The target is a bacterial thioredoxin, a small protein that reduces disulfide bonds in other proteins.

Target sequence: MASDLISNANDTNFGAEVLSSDKPVLVDFWAVWCQPCKAVAPKVENIAKSYPDTLKVVKVDVDSSPKTAMAYNVRSIPTLLVFKKGQVVGQVIGNQDEAKIRAALAGYV

The starting design is a 69-residue minibinder: NFMDRYDVRSEEDARRYAREVARRYFRRLRGRVRIGGIEYVLATEEEYYEGVLFYFRMRYLERLAREAQ

Structure prediction before any mutation:
């Protein structure tokens, strides 16, 4: 299932899960109260299935990980960030079409 | 943005003011709310409280980070 391809990160392990990754990482910032986050989730799952060997996909719950959200200026959700070698190289804010999320990954996956 | 007038300086402020906003406005807005530039359709007052709390929390954390410099 796509849940096996998507891991979770928090304030404690974000460095290890995202910043130290050898692969590009797509990070999905979400919360349980965020209805448009639910609309983004299946798009992120489809993307994770498309690149199981070349992309790491990670979710961060902003309610339990406020320091990570603040560190990357996440003031609204859903927000997707693309990391490469520990640096943010792409951003998608709001519930955008899957094609726009894939475009943010182009050249890295 | 009516939320900008709240002077949020701590987690206690964030929780207190977010609860006040949710109690005062949820029914009036019928769950169709705008937080941080994003429109939400929220089923419960508690969901609205959580969204406003996140917004207030990020505001005071950013302020604290700036003041620490």
């Amino acid at each position: 299932m796509a849940s096996d391809l998507i891991s979770n990160a928090n304030d404690t392990n974000f460095g290890a899960e995202v910043l130290s990754s050898d692969k590009p990482v797509l990070v999905d910032f979400w919360a349980v109260w965020c209805q448009p986050c639910k609309a983004v989730a299946p798009k992120v799952e489809n993307i994770a299935k498309s690149y199981p060997d070349t992309l790491k996909v990670v979710k961060v719950d902003v309610d339990s990980s406020p320091k990570t959200a603040m560190a990357y200026n996440v003031r609204s959700i859903p927000t997707l960030l693309v990391f490469k070698k520990g640096q943010v190289v792409g951003q998608v804010i709001g519930n955008q079409d899957e094609a726009k999320i894939r475009a943010a990954l182009a050249g890295y996956v | 943005n009516f939320m900008d007038r709240y002077d949020v300086r701590s987690e206690e402020d964030a929780r207190r003011y977010a609860r006040e906003v949710a109690r005062r406005y949820f029914r009036r807005l019928r769950g169709r709310v705008r937080i941080g530039g994003i429109e939400y359709v929220l089923a419960t007052e508690e969901e609205y409280y959580e969204g406003v709390l996140f917004y207030f929390r990020m505001r005071y954390l950013e302020r604290l980070a700036r003041e620490a410099q």

The site spans the target's W33, C34 and P36, a stretch from V62 to I77 that runs through a helix and its flanking loops, and I93 and G94. All structures and outcomes here are computed, with each effect judged from a predicted interface and nothing measured in a lab. Substitutions are always in the binder, and each variant is compared with the parent, the best design up to that point.

E47K reverses a charge in the binder's second helix. The starting design cannot be placed on the target with confidence, so E47 has no known partner. The variant ranks worse. Its placement is also uncertain, leaving no contacts to explain the drop.

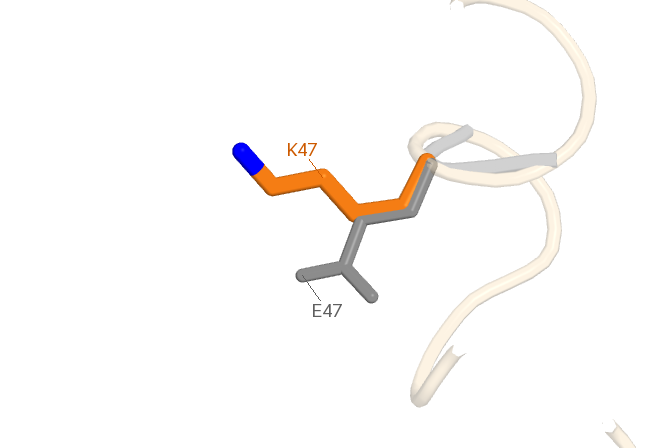
E47K with the old binder laid onto the new pose, the old side chain gray and the new one orange; target residues, blue in these close-ups, are too distant to be drawn. Dashes in these pictures mark polar contacts in a single prediction; the discussion ignores those that don't recur across predictions.

E47Y+G51Q+F54Y puts polar groups of some size at three positions along that helix, none with a reliable contact in the parent. Predicted binding is reduced. The pose remains unresolved, and the effects cannot be separated.

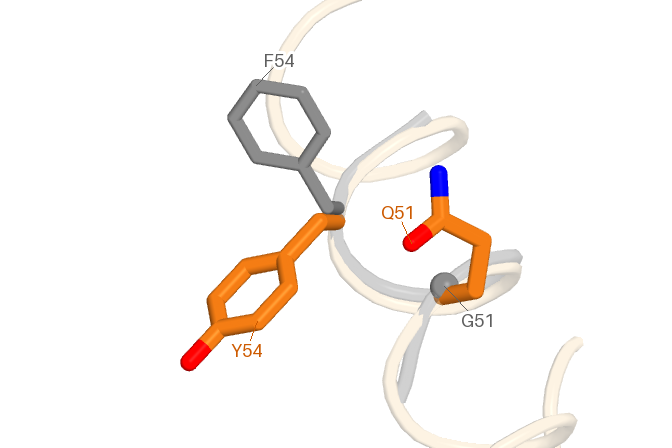
F54Y and G51Q, with the old binder laid onto the new pose and no target residue near enough to draw.

E47L+F54Y+Y55M alters the same helix, again at residues with no assignable partners. It is predicted to impair binding. No trustworthy pose emerges to show why, and the starting design remains the parent.

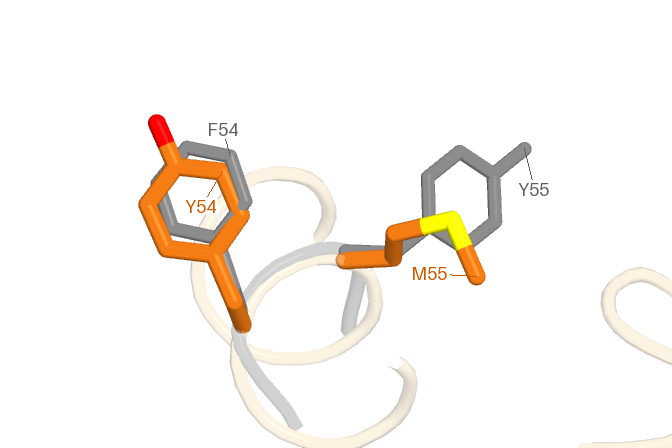
F54Y and Y55M, with the old binder laid onto the new pose and no target residue in range.

A43S adds a hydroxyl in the loop between the binder's second strand and second helix, where A43 has no known contact. The variant ranks far better and becomes the parent. The binder now has a defined pose, yet S43 makes no consistent contact with the target. The effect is probably indirect: serine may steady the loop and so help position the strand and helix.

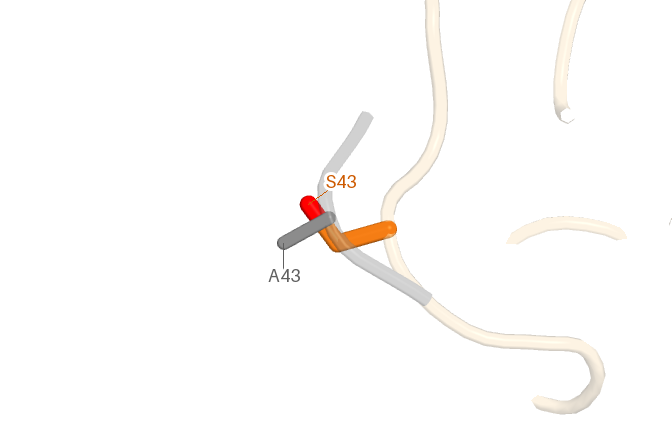
A43S, with no target residue close enough to be drawn.

G36N+E50L+R57K changes one loop residue and two in the second helix. G36 grazes the target's R75 and S76, while E50 rests on the target's W33 near the like-charged D63. R57 hydrogen-bonds to the D63 backbone and lies against P66. Predicted binding is sharply reduced. N36 gains a hydrogen bond to the R75 backbone and L50 still meets W33, but K57 only brushes D63. The binder's M58 also leaves P66, and its A65 leaves M70. Lysine may lack the reach and bonding geometry to anchor this part of the helix, although it is not tested alone.

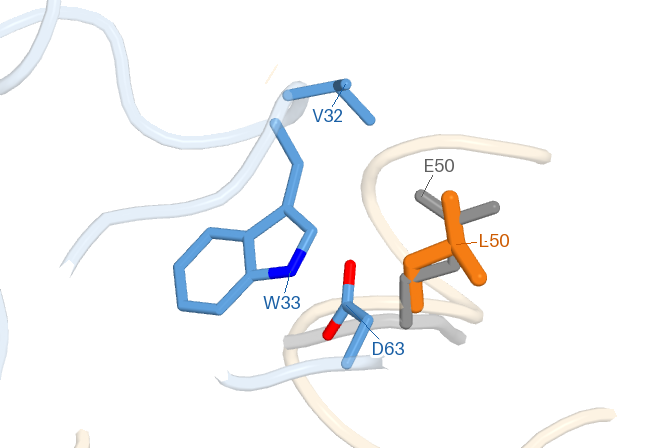
E50L beside the target's V32, W33 and D63.

E47K+E50R+G51A acts on the helix face over the target's W33. Both glutamates lie against that ring, E50 is also near the target's D63, and G51 hardly reaches the ring. The combination is predicted to improve binding and is carried forward. K47, R50 and A51 all contact W33, and the binder's F54 gains the target's S76. Relief of repulsion with D63 could help, as could alanine's extra methyl and its preference for helices, but none is isolated. E47K ranked worse alone in the starting design, so a result obtained without a reliable pose need not rule a substitution out.

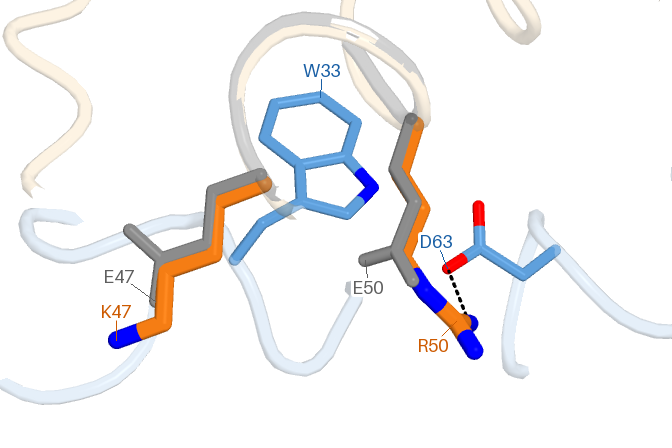
E50R and E47K with the target's W33 and D63.

I38S+Y40F+A51R involves the second strand as well as the helix. I38 sits against the target's S76 and A51 against W33. Y40 contacts the target's W33, P36 and I77 and hydrogen-bonds to the I77 backbone. This variant ranks far worse. R51 stays on W33, but neither S38 nor F40 holds a stable contact, and F54 loses S76. Removing the tyrosine hydroxyl may release the strand, though the other substitutions could contribute.

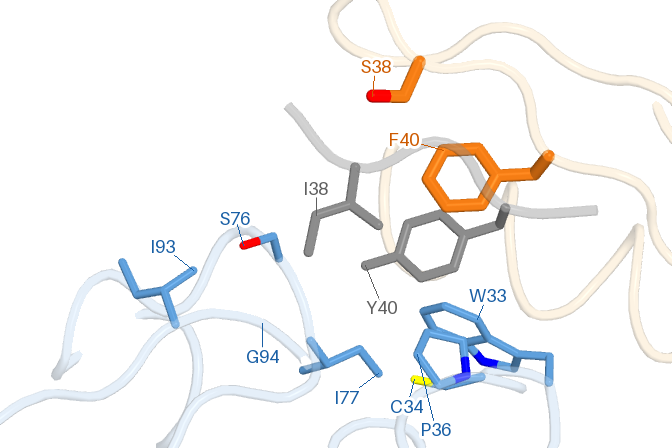
Y40F and I38S with the target's W33, C34, P36, S76, I77, I93 and G94.

I38V+Y40R+M58I changes the same two strand residues, along with M58, a helix residue lying across the target's P66, A69 and M70. Predicted binding falls steeply. R40 keeps W33 and the backbone hydrogen bond but no longer packs against P36 or I77. V38 only skims S76, I58 loses P66, and the F54 contact with S76 and the A65 contact with M70 disappear. With losses in both strand and helix, the cause is ambiguous.

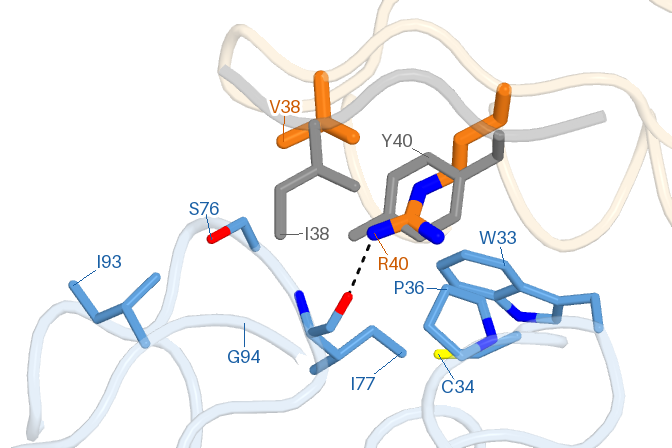
Y40R and I38V with the target's W33, C34, P36, S76, I77, I93 and G94.

Y40R alone replaces the ring that sits among the target's W33, P36 and I77. It is predicted to impair binding severely. Arginine again keeps W33 and the bond to the I77 backbone while giving up the packing on P36 and I77. Elsewhere, M58 gains the target's R75 and F54 loses S76. A hydrogen bond therefore seems insufficient: this largely nonpolar spot probably needs the flat ring too. This substitution could account for much of the previous variant's drop.

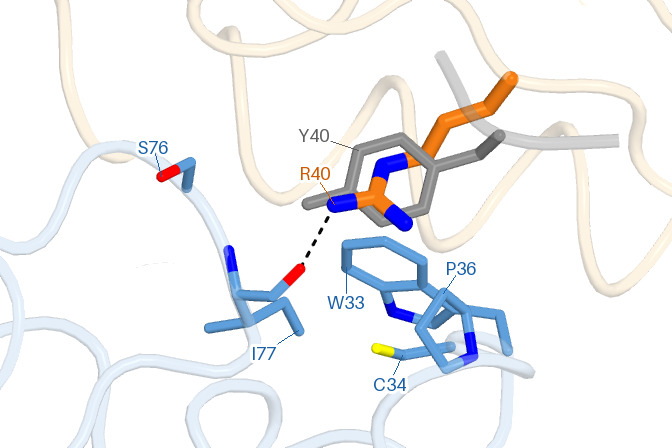
Y40R with the target's W33, C34, P36, S76 and I77.

A51F puts an aromatic ring where a methyl meets the target's W33. The variant ranks worse. F51 still contacts W33 and reaches nothing new, while the binder's I38 slips off S76. The bulk may push the binder slightly out of position.

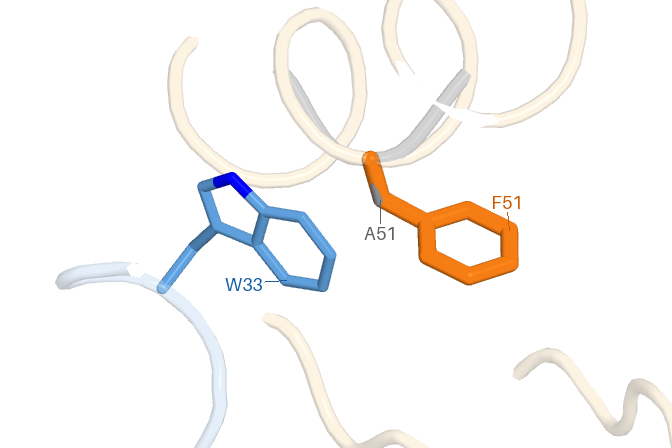
A51F next to the target's W33.

A51W+F54H+A65R makes three changes along the second helix. In the parent, A51 touches the target's W33, F54 lies among W33, V62, R75 and S76, and A65 rests on M70. Predicted binding is greatly reduced. W51 stays on W33, and H54 keeps W33 and V62 and bonds to the R75 backbone, but R65 only grazes M70 and A71. The strands shift as well: the binder's I35 moves onto W33 and P36, I38 leaves S76, and Y40 picks up Q35 while losing W33 and its hydrogen bond. Crowding at position 51 would fit the A51F result, but F54H and A65R may share the cost.

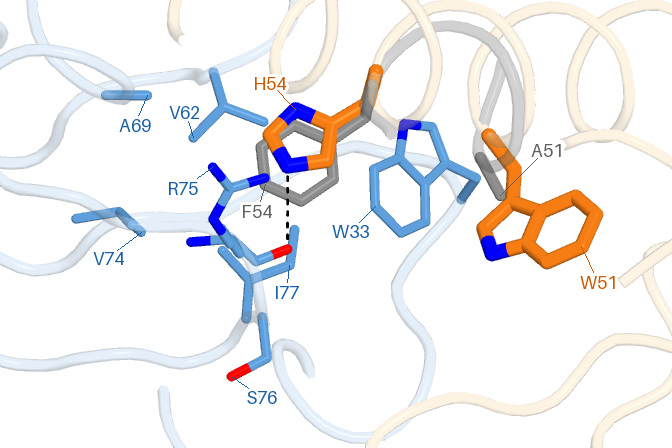
F54H and A51W with the target's W33, V62, A69, V74, R75, S76 and I77.

I35M+K47H+R50M replaces a first-strand residue that just reaches the target's R75 and S76, plus the two basic residues on W33. Predicted binding is essentially unchanged, and the parent is kept. All three new side chains contact W33, M50 also reaches V32, and F54 loses S76. Unless opposing effects cancel, positive charge at 47 and 50 appears optional, perhaps because these positions mainly serve to cover the tryptophan.

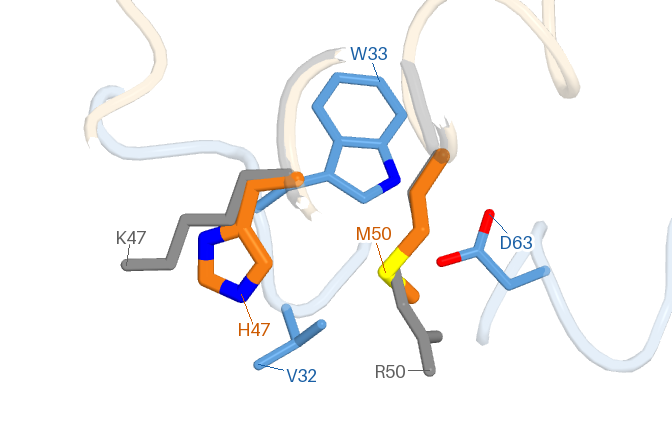
R50M and K47H with the target's V32, W33 and D63.

M58L swaps one hydrophobic side chain for another over the target's P66, A69 and M70. It ranks about level with the parent and is not adopted. L58 keeps A69 and M70 and trades P66 for R75, suggesting that this patch accepts more than one nonpolar shape.

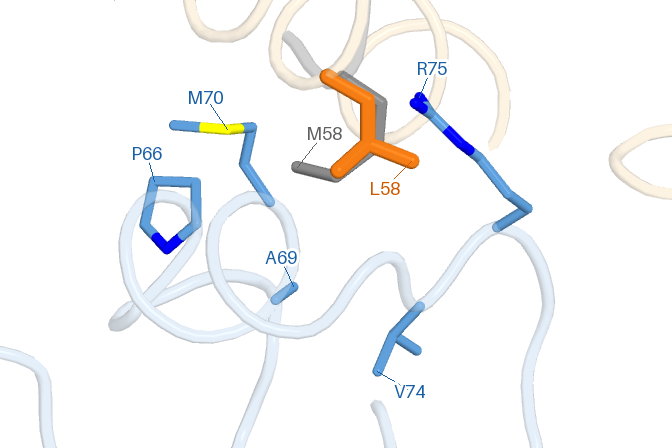
M58L with the target's P66, A69, M70, V74 and R75.

I38H+Y40L+A51V changes the binder residues facing the target's S76, the spot formed by W33, P36 and I77, and the W33 ring, respectively. The variant ranks far below the parent. H38 makes no lasting contact, V51 stays on W33, and L40 keeps only W33. Leucine offers neither a ring nor a side-chain hydrogen bond, which fits the other losses at position 40, although its share is not isolated.

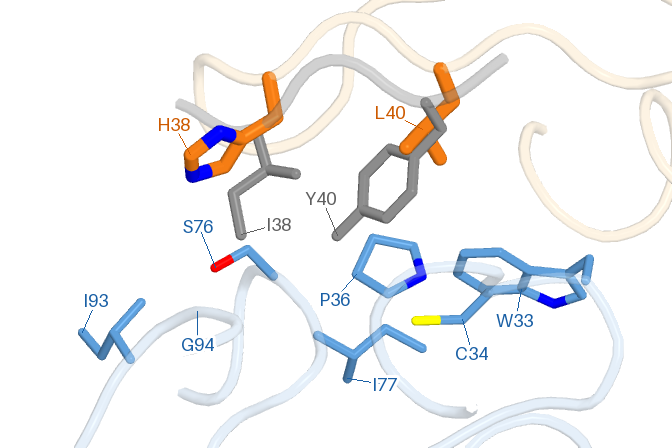
Y40L and I38H with the target's W33, C34, P36, S76, I77, I93 and G94.

I38G removes the side chain that rests on the target's S76. Predicted binding holds roughly steady, and the parent stays. G38 only brushes S76, and F54 loses that contact too. Packing on S76 thus seems to matter little, which makes position 38 a less likely cause of the earlier drops.

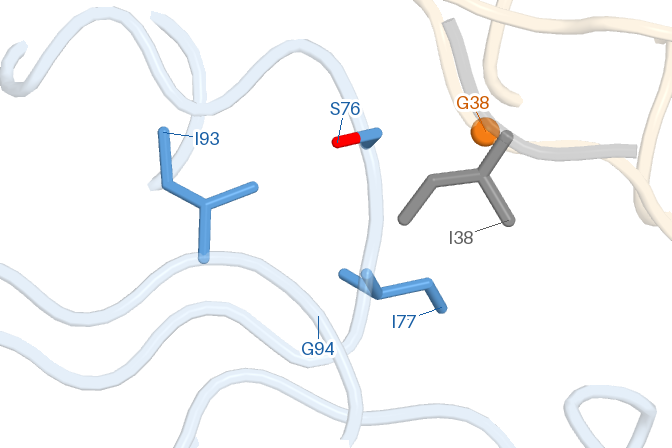
I38G with the target's S76, I77, I93 and G94.

I35T+Y40D+R50I alters the binder's light touch on the target's R75 and S76, its tyrosine against W33, P36 and I77, and its arginine on W33. It is predicted to impair binding greatly. The binder can no longer be placed with confidence, so no new contacts can be read. A short, charged aspartate in the tyrosine's nonpolar surroundings is a plausible cause, but the other substitutions cannot be excluded.

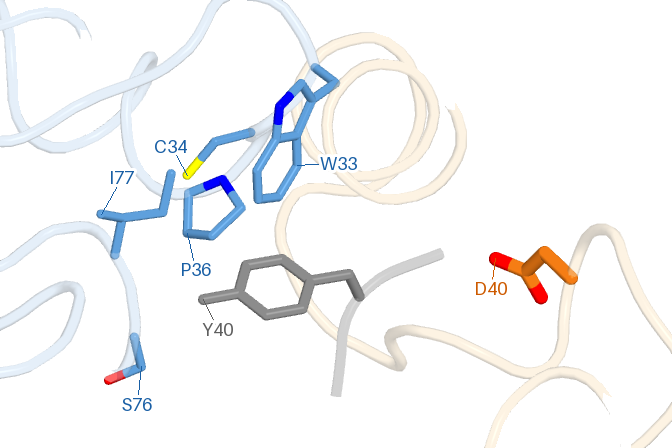
Y40D, with the variant laid onto the earlier design's pose, beside the target's W33, C34, P36, S76 and I77.

The best design overall carries A43S+E47K+E50R+G51A. It ranks far better than the start and has a confidently predicted interface.

Its sequence is: NFMDRYDVRSEEDARRYAREVARRYFRRLRGRVRIGGIEYVLSTEEKYYRAVLFYFRMRYLERLAREAQ

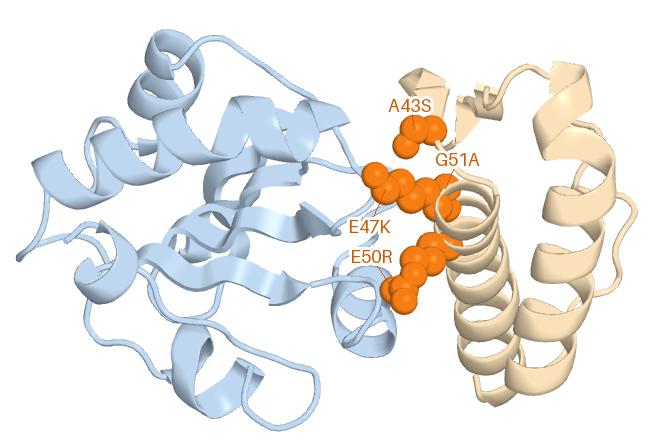
The final complex, with the target pale blue, the binder pale orange and the side chains that differ from the start as orange spheres.

The predictions favor a binder that surrounds the target's W33, here with Y40, L42, K47, R50, A51 and F54. Tyrosine at 40 is the clearest preference, combining a ring against P36 and I77 with a hydrogen bond to the I77 backbone; every variant replacing it ranks far worse. Position 51 appears to suit a small residue such as alanine, and serine is favored at 43 despite making no steady contact. Positions 47 and 50 seem to accept basic or neutral side chains that cover W33, while 38 tolerates even glycine.

Farther along the helix, the model places M58, L61 and A65 on the target's patch around P66, A69 and M70, with leucine serving about as well at 58. R57 bonds to the D63 backbone and E62 forms a salt bridge with R75. These contacts and F54 are reasonable to keep, though apart from M58 none is tested alone. The predictions argue against replacing Y40 or putting a bulky aromatic at 51 and, more tentatively, against an acidic residue near the target's D63.